# Mutating a minibinder against a putative Rhodobacterales lipoprotein

The target is a putative lipoprotein from Rhodobacterales, or possibly one domain of it.

Target sequence: MISPSPRAATLLALLLAACAPGDDGAGRIAPFADRLEIARDPEGRCLGRTISPALIETVTEQVIVAPAEIGPDGAQLRPATFRTVTEQRIVRERRETEFEAICPEALTVEFVTNLQRALQARGALTGPADAAYDTRTQAAVQAFQSEIGGPDSPVLARTTAVRLGLVALRQSEIDILDETAR

Starting binder: ETFEEFLEKKLEEFLEKIDPDDFTYDSAMNYLLSHYEELLEFLKENGGDVDFDEENGAIIMKKKQLDEFYDDFEAVFERMRRRRGLRRRRRRRQ

The two are predicted to dock like this:
Amino acid sequence: MISPSPRAATLLALLLAACAPGDDGAGRIAPFADRLEIARDPEGRCLGRTISPALIETVTEQVIVAPAEIGPDGAQLRPATFRTVTEQRIVRERRETEFEAICPEALTVEFVTNLQRALQARGALTGPADAAYDTRTQAAVQAFQSEIGGPDSPVLARTTAVRLGLVALRQSEIDILDETAR
Amino acid sequence: ETFEEFLEKKLEEFLEKIDPDDFTYDSAMNYLLSHYEELLEFLKENGGDVDFDEENGAIIMKKKQLDEFYDDFEAVFERMRRRRGLRRRRRRRQ
Repeated sequence: MISPSPRAATLLALLLAACAPGDDGAGRIAPFADRLEIARDPEGRCLGRTISPALIETVTEQVIVAPAEIGPDGAQLRPATFRTVTEQRIVRERRETEFEAICPEALTVEFVTNLQRALQARGALTGPADAAYDTRTQAAVQAFQSEIGGPDSPVLARTTAVRLGLVALRQSEIDILDETAR
Repeated sequence: ETFEEFLEKKLEEFLEKIDPDDFTYDSAMNYLLSHYEELLEFLKENGGDVDFDEENGAIIMKKKQLDEFYDDFEAVFERMRRRRGLRRRRRRRQ
């Protein structure tokens, strides 16, 4: 025996509550933006990381397992046998460098569309500005940032966003520019 | 394009973006390796026997190839550092 009428209002209320999380008037988060690896420091700044990979050398050696057998006349009765051994050695350690990144909550559909359009205008992105921070867009961000001396990362750096005109300079940054312009 | 030409191009990009006093062997190597995807693409296209351990973030080469990598890097870095040092000395004297 199933009573359908009172649960419809409850489901509507639950749907409204589910539509509200994390919206501080910023709008809907772009597809795939929540999959980016962005950390936070204790002050709440968003951080991306670049990796300088380790360099590992390999060395292959033959190791004698059994020596040659020499007969009483000096004749070789049996050749030496060998085993191949491969060793690895770290020549340079892996390093990580942090950079200030655009926070995930700022990666809205509108923001990512504008990012994609800015990259298209510079010839850095092919395909539509579809608001998805997908593999294509990640690769374009990484390539563009690397080309202009930013981090080699699919995570959008704040400095890159400023360069693209997507984010305003902070007041402290404006004050520095006014001092150097004098 | 030779590997030395590739390296010179990458390190010139780096020099254009930093304070000249920050151009050191370590900072230049770190810049090159932080752009490892370009490096790996170049090495693979030019017959290099290189592996990449994506899980641990490591470039793996046989010792001979890694020694050649370092020799080429050092030659390019020292050439560019000497060029930079000569330009700095001229400016101070003027």

Every structure and outcome here is a computer prediction, not a laboratory measurement.

## Leu33→Met and Phe69→Pro

Problem: After Leu33→Met and Phe69→Pro, how well is the binder predicted to bind?

Solution: Probably far less well than the starting design. The binder's Leu33, in helix 2, rests against the target's Ser52, Leu55 and Arg92, while its Phe69, in helix 4, grazes Leu55. The mutant cannot be placed reliably on the target. Methionine may fit less snugly, and proline tends to break helices, so either mutation could be responsible.

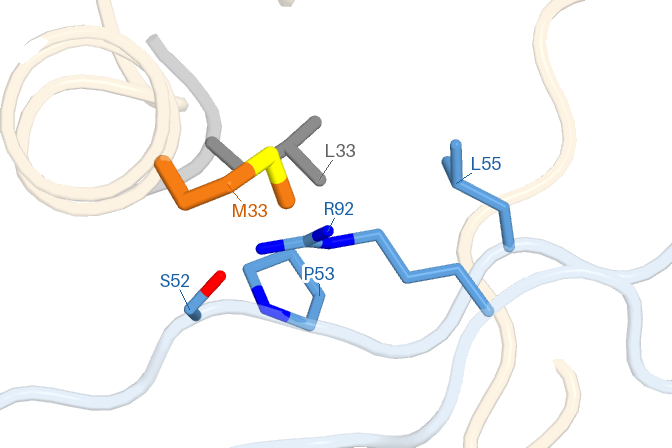
Leu33→Met overlaid on the earlier pose near target Ser52, Leu55 and Arg92, with the old side chain gray, the new one orange and target residues blue. Here and below, any dashes link polar atoms that lie close in one sampled model; the text goes by what most predictions agree on, which may be fewer bonds.

## His35→Gln and Met80→Val

Problem: Is the predicted effect of His35→Gln with Met80→Val affinity-enhancing, affinity-reducing or affinity-neutral?

Solution: Affinity-reducing, in the prediction. The binder's His35 sits in a loop against the target's Ser146 and Asp152, whereas glutamine only brushes Gly149 and Gly150. Position 80, in helix 4, makes no lasting contact with either side chain. The binder's Asn30 also loses its hydrogen bond to target Ser52, and Leu33 leaves target Arg92. Losing the histidine ring may matter, but valine could also weaken its helix.

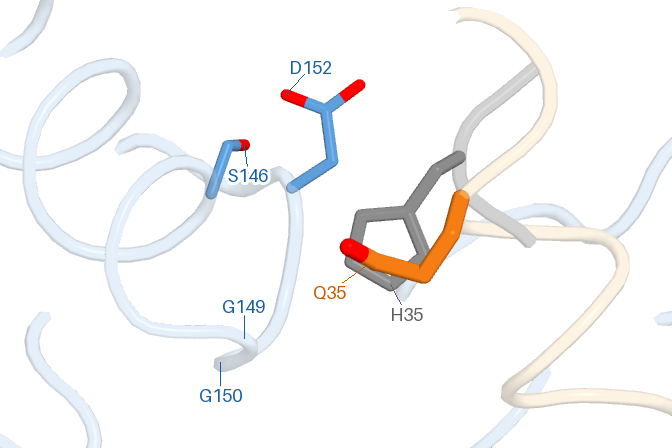
His35→Gln with target Ser146, Gly149, Gly150 and Asp152.

## Leu33→Glu and Glu38→Asn

Problem: Would Leu33→Glu with Glu38→Asn be expected to disrupt binding?

Solution: Yes, predicted binding is severely disrupted. No dependable complex emerges. Glutamate puts a charge where leucine meets the target's hydrophobic Leu55, while the binder's Glu38, in helix 3, only skims target Ser146 to begin with. Both mutants that replace Leu33 fare badly, suggesting that leucine's shape and nonpolar surface matter, although each carries a second mutation.

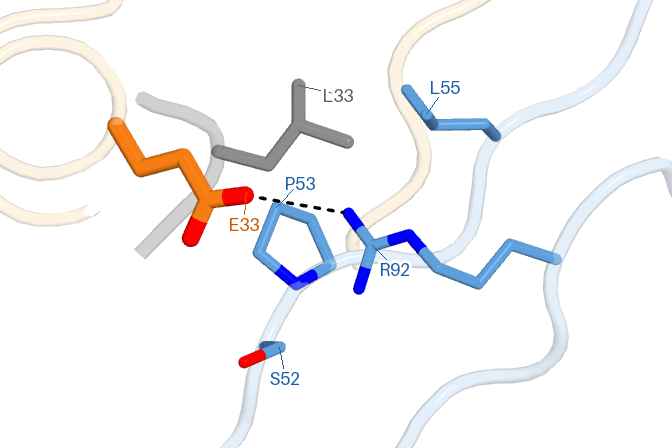
Leu33→Glu with target Ser52, Pro53, Leu55 and Arg92.

## His35→Gln and Asn56→Asp

Problem: How do His35→Gln and Asn56→Asp alter the modelled interaction?

Solution: The modelled interaction is greatly diminished. Binder Gln35 keeps only a faint contact with target Ser146 and none with Asp152. Loop position 56 stays at the fringe of target Arg94, with no salt bridge from the new aspartate. The binder's Asn30 and Leu33 again lose their respective contacts with Ser52 and Arg92, and its Asp67 moves away from the like-charged target Glu57. The shared glutamine is a suspect, but the contacts do not explain why this loss is larger.

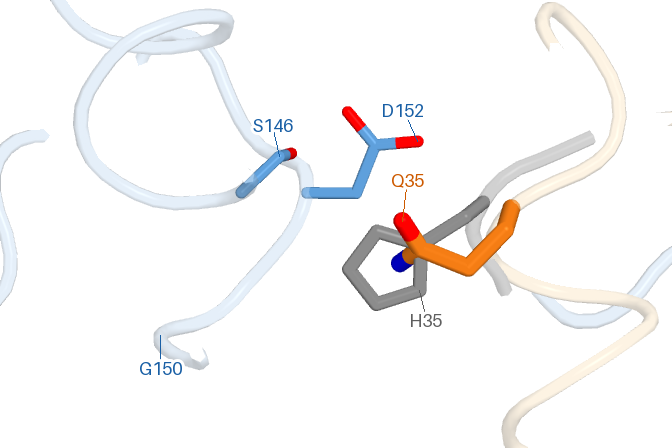
His35→Gln with target Ser146, Gly150 and Asp152.

## Met29→His and Tyr36→Phe

Problem: After Met29→His and Tyr36→Phe, how well is the binder predicted to bind?

Solution: Probably about as well as before. In helix 2, the binder's His29 lies against target Arg92 as methionine does, and adds a hydrogen bond to it. In helix 3, Phe36 keeps tyrosine's contact with target Pro53, suggesting that the ring matters more than the hydroxyl. Binder Glu37 gains a salt bridge to target Arg35, yet there is no net benefit, and the starting design remains the best so far.

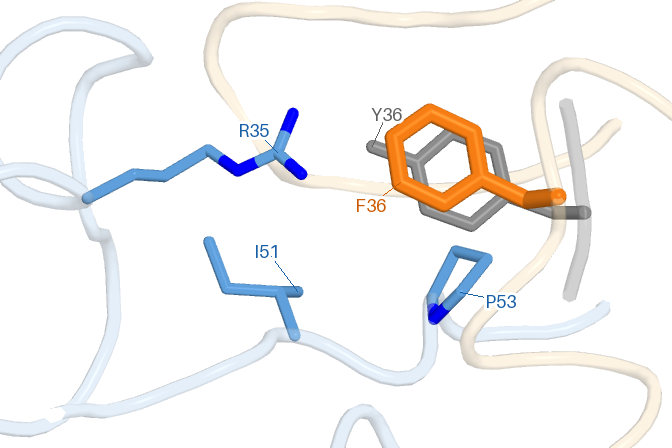
Tyr36→Phe with target Arg35, Ile51 and Pro53.

## Lys17→Ile and Asn30→Gln

Problem: Is the predicted effect of Lys17→Ile with Asn30→Gln affinity-enhancing, affinity-reducing or affinity-neutral?

Solution: Affinity-neutral, as modelled. The binder's Lys17, in helix 1, lies along the target's Ile148 and Gly149, but the shorter isoleucine scarcely reaches Gly149. In helix 2, Gln30 keeps asparagine's hydrogen bond to target Ser52, adds bonds to Arg92 and Thr97, and contacts Arg95. A gain at one position may offset a loss at the other. Neither mutation is kept.

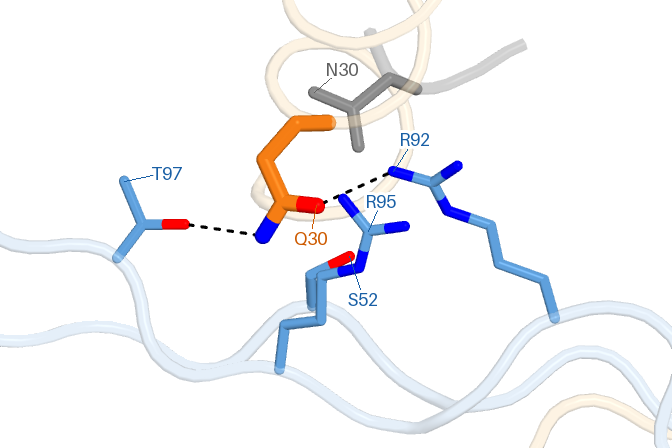
Asn30→Gln with target Ser52, Arg92, Arg95 and Thr97.

## Asp26→Phe and Lys62→Tyr

Problem: Would Asp26→Phe with Lys62→Tyr be expected to disrupt binding?

Solution: Yes, predicted binding suffers heavily. The binder's Asp26, in helix 2, forms salt bridges with the target's Arg92 and Arg95, which phenylalanine cannot do. Binder Lys62, in strand 2, has only a glancing contact with target Thr58. The mutant has no trustworthy placement, and the missing negative charge is the likelier cause, though this pair does not isolate it.

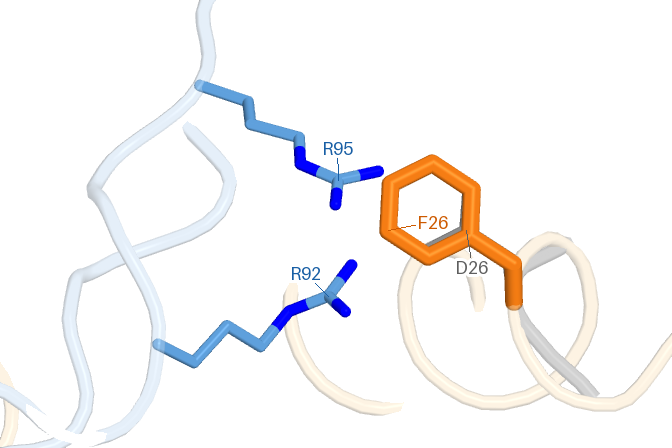
Asp26→Phe overlaid on the earlier pose beside target Arg92 and Arg95.

## Asp26→Arg

Problem: How does Asp26→Arg alone alter the modelled interaction?

Solution: The modelled interaction is sharply diminished. A positive side chain replaces the negative partner of target Arg92 and Arg95, and no convincing complex forms. The salt bridges presumably help anchor the binder, and repulsion may add to the cost of losing them.

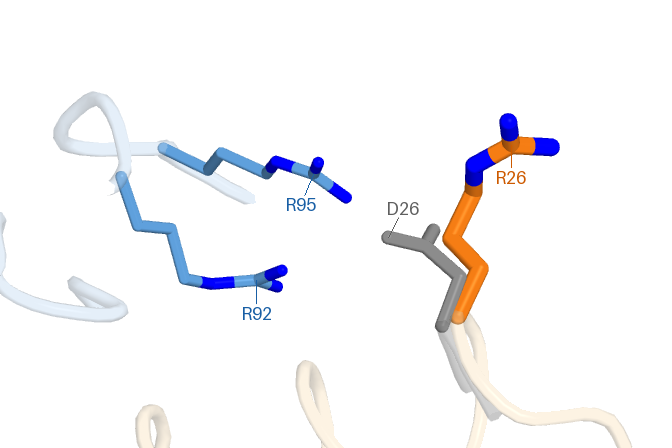
Asp26→Arg overlaid on the earlier pose beside target Arg92 and Arg95.

## Asp26→Tyr

Problem: After Asp26→Tyr, how well is the binder predicted to bind?

Solution: Probably far less well than before. The binder's position on the target again becomes uncertain. Tyrosine can hydrogen-bond and stack with arginine, but this apparently cannot replace the salt bridges to target Arg92 and Arg95. All the replacements tried here remove the charge and add bulk, so a small acidic residue seems to suit the site.

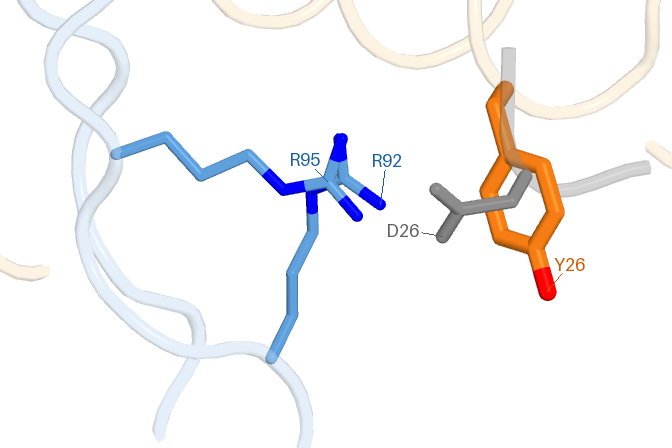
Asp26→Tyr with target Arg92 and Arg95.

## Tyr31→Phe

Problem: Is the predicted effect of Tyr31→Phe affinity-enhancing, affinity-reducing or affinity-neutral?

Solution: Affinity-neutral, by prediction. The binder's Tyr31, in helix 2, just brushes target Ser146, while phenylalanine settles against Gly149. The hydroxyl seems to contribute little here, and the new contact brings no clear gain. Tyrosine stays.

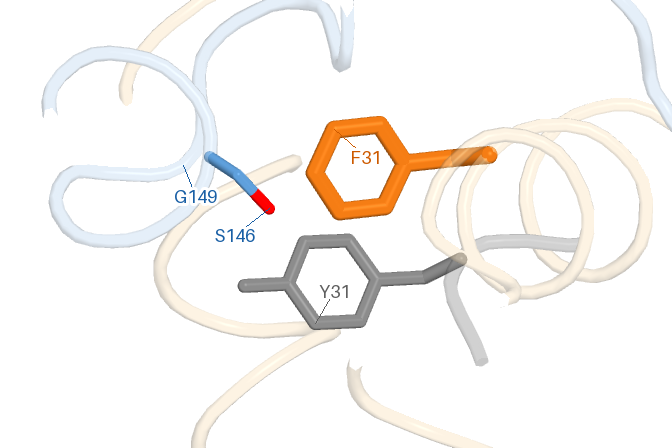
Tyr31→Phe with target Ser146 and Gly149.

## Phe52→Gly

Problem: Would Phe52→Gly be expected to disrupt binding?

Solution: Yes, predicted binding is badly disrupted. The binder's Phe52, in strand 1, rests on target Pro53, a favorable pairing of aromatic and proline rings. With glycine, no reliable binding arrangement is found. Removing the side chain takes away that contact and may also loosen the binder's own sheet.

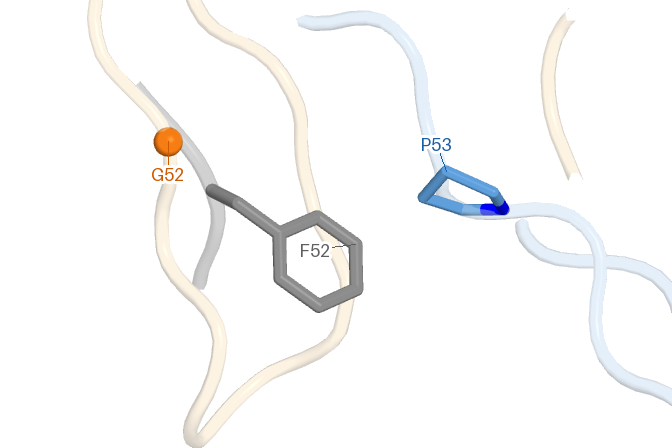
Phe52→Gly with target Pro53.

## Glu13→Ala and Phe14→Tyr

Problem: How do Glu13→Ala and Phe14→Tyr alter the modelled interaction?

Solution: The modelled interaction is greatly enhanced. Neither original residue, both in the binder's helix 1, holds a steady contact with the target. Ala13 now lightly meets the target's Glu147, Ile148 and Gly149, and Tyr14 grazes Gly149. Nearby, binder Lys10 gains a hydrogen bond to target Ser146, and Lys17 reaches Gly150.

Removing a negative charge near Glu147, or trimming the side chain, may let the helix approach more closely, but neither mutation is tested alone. Both are carried forward, and this mutant becomes the best design so far.

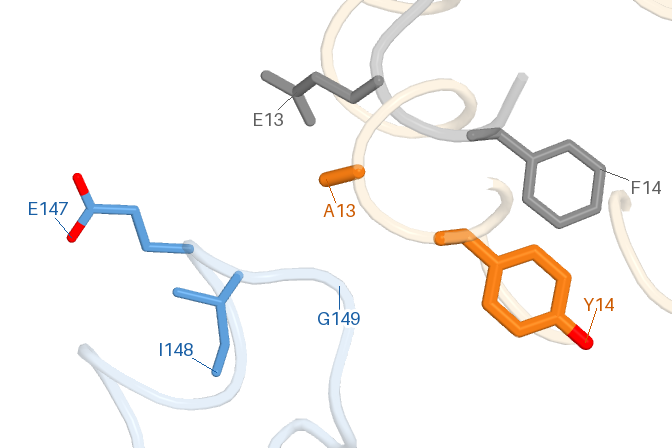
Glu13→Ala and Phe14→Tyr with target Glu147, Ile148 and Gly149.

## Tyr31→Phe alongside Ala13 and Tyr14

Problem: After Tyr31→Phe in this background, how well is the binder predicted to bind?

Solution: Probably about as well as the best design so far. Binder Tyr31 now lies against target Gly149, and phenylalanine does the same, so the ring again appears sufficient. The binder's Lys10 gains a hydrogen bond to the target's Ser146 backbone, while its His35 and Arg91 meet target Pro151 and Arg182, respectively. These additions bring no clear advantage, and tyrosine stays.

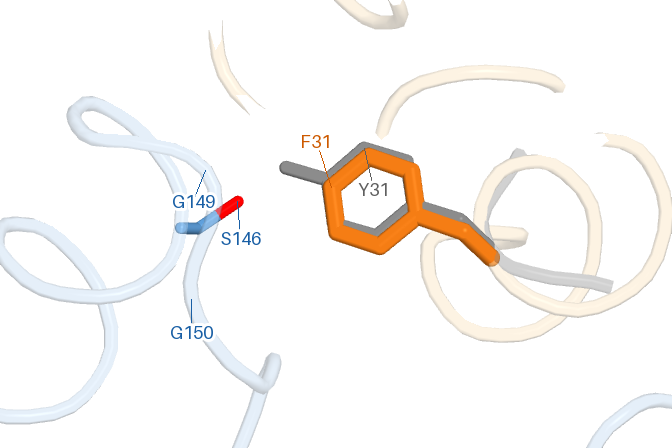
Tyr31→Phe with target Ser146, Gly149 and Gly150.

## Lys17→Tyr

Problem: Is the predicted effect of Lys17→Tyr affinity-enhancing, affinity-reducing or affinity-neutral?

Solution: Affinity-enhancing, in the prediction. In the best design so far, binder Lys17 contacts the target's Gly149 and Gly150 and hydrogen-bonds to Thr159. Tyrosine spreads across Ile148, Gly149, Gly150, Pro151 and Thr159, and hydrogen-bonds to Thr160, including its backbone. The binder's backbone at positions 16 and 17 also bonds to target Arg163. Glycines leave the target's main chain exposed, which probably suits a broad, flat ring with a polar tip.

Elsewhere, binder Tyr31 gains a hydrogen bond to the Ser146 backbone, and Asn30 trades its bonds to target Ser52 and Thr97 for one to Arg92. Binder Glu37 moves away from the like-charged target Asp152. Tyr17 joins Ala13 and Tyr14 in the best design so far.

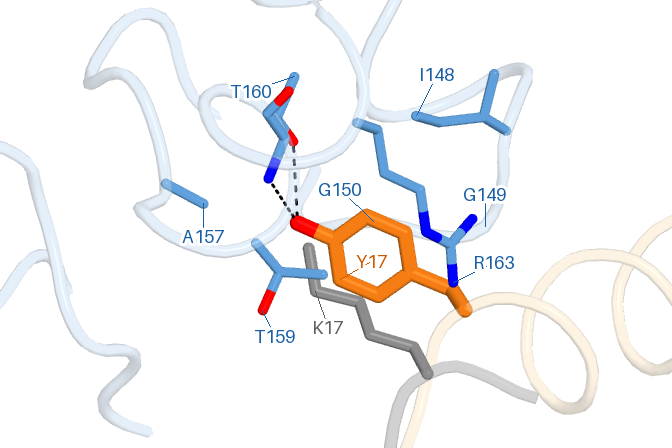
Lys17→Tyr with target Ile148, Gly149, Gly150, Thr159, Thr160 and Arg163.

## Met61→Glu

Problem: Would Met61→Glu be expected to disrupt binding?

Solution: No, predicted binding looks undisturbed. The binder's Met61, in strand 2, forms backbone-to-backbone hydrogen bonds with the target's Ile56 and Thr58. Glutamate keeps them, which probably explains why such a different side chain is tolerated. Binder Tyr31 loses its bond to the Ser146 backbone at no evident cost. The mutation is not kept.

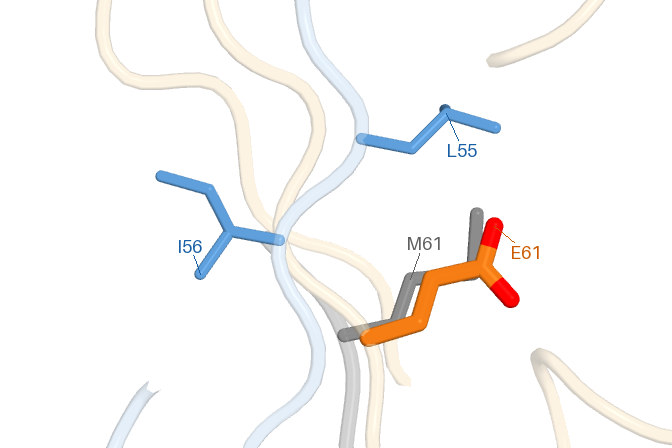
Met61→Glu with target Leu55 and Ile56.

## His35→Gln and Leu66→Val

Problem: How do His35→Gln and Leu66→Val alter the modelled interaction?

Solution: They leave its predicted strength about the same. Binder His35 now hydrogen-bonds to target Ser146 and the Gly150 backbone and lies against Pro151 and Asp152, whereas glutamine makes only light contacts. In helix 4, Val66 keeps leucine's contacts with target Glu57 and Val91 but falls short of Leu55. The binder's Leu33 also leaves Leu55, while Phe69 moves against it, perhaps compensating.

Unlike the earlier Gln35 mutants, this one holds up. The added helix 1 contacts may make histidine less important, or the earlier partner mutations may have caused those losses. Neither mutation is kept.

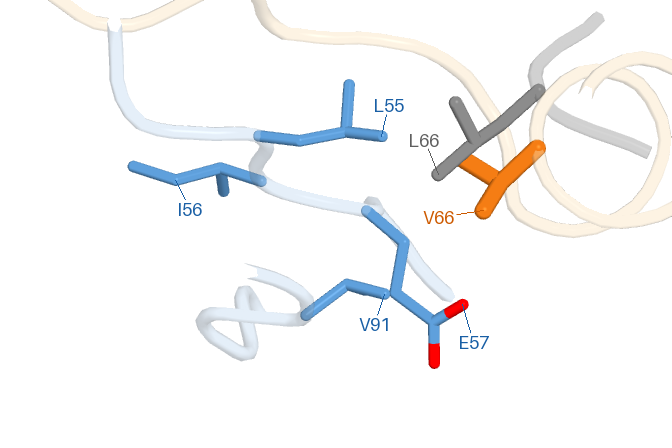
Leu66→Val with target Leu55, Ile56, Glu57 and Val91.

## The final design

The best design overall carries Glu13→Ala, Phe14→Tyr and Lys17→Tyr. It is predicted to bind far better than the starting design, and its interface is modelled with confidence.

Final binder: ETFEEFLEKKLEAYLEYIDPDDFTYDSAMNYLLSHYEELLEFLKENGGDVDFDEENGAIIMKKKQLDEFYDDFEAVFERMRRRRGLRRRRRRRQ

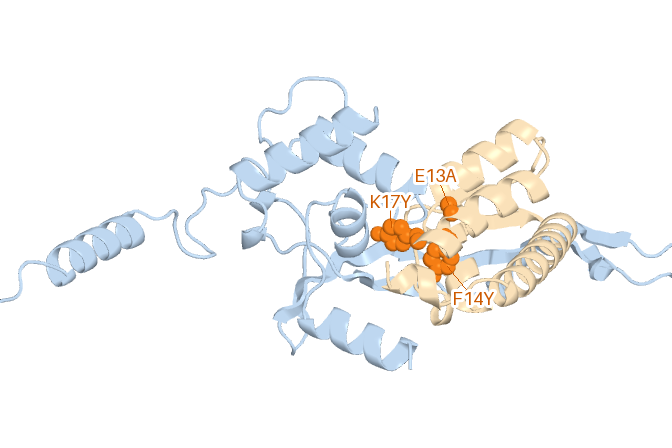
The final complex, with the target pale blue, the binder pale orange and the side chains that differ from the start as orange spheres.

## What this target wants from a binder

The predictions favor a small acidic residue at binder position 26, facing target Arg92 and Arg95, and aromatic rings at positions 36 and 52 against target Pro53. They also favor nonpolar side chains around target Leu55, supplied by Leu33, Ile59, Leu66 and Tyr70. Binder residues 57 to 63 run along the target's Ala54 to Thr58, held by backbone hydrogen bonds that tolerate a side-chain change at position 61.

The predicted gains come from helix 1, which faces the target's Glu147 to Pro151. This surface favors Ala13 with Tyr14, and a tyrosine at position 17 that covers the glycines and reaches Thr160. Either tyrosine or phenylalanine serves at position 31 in the backgrounds tried, and histidine is the safer choice at 35.

The predictions argue against bulky neutral or positive residues at 26 and glycine at 52. Less certainly, because the mutations come in pairs, they also discourage replacing Leu33 or putting proline into helix 4. Extra hydrogen bonds or salt bridges do not by themselves ensure better predicted binding.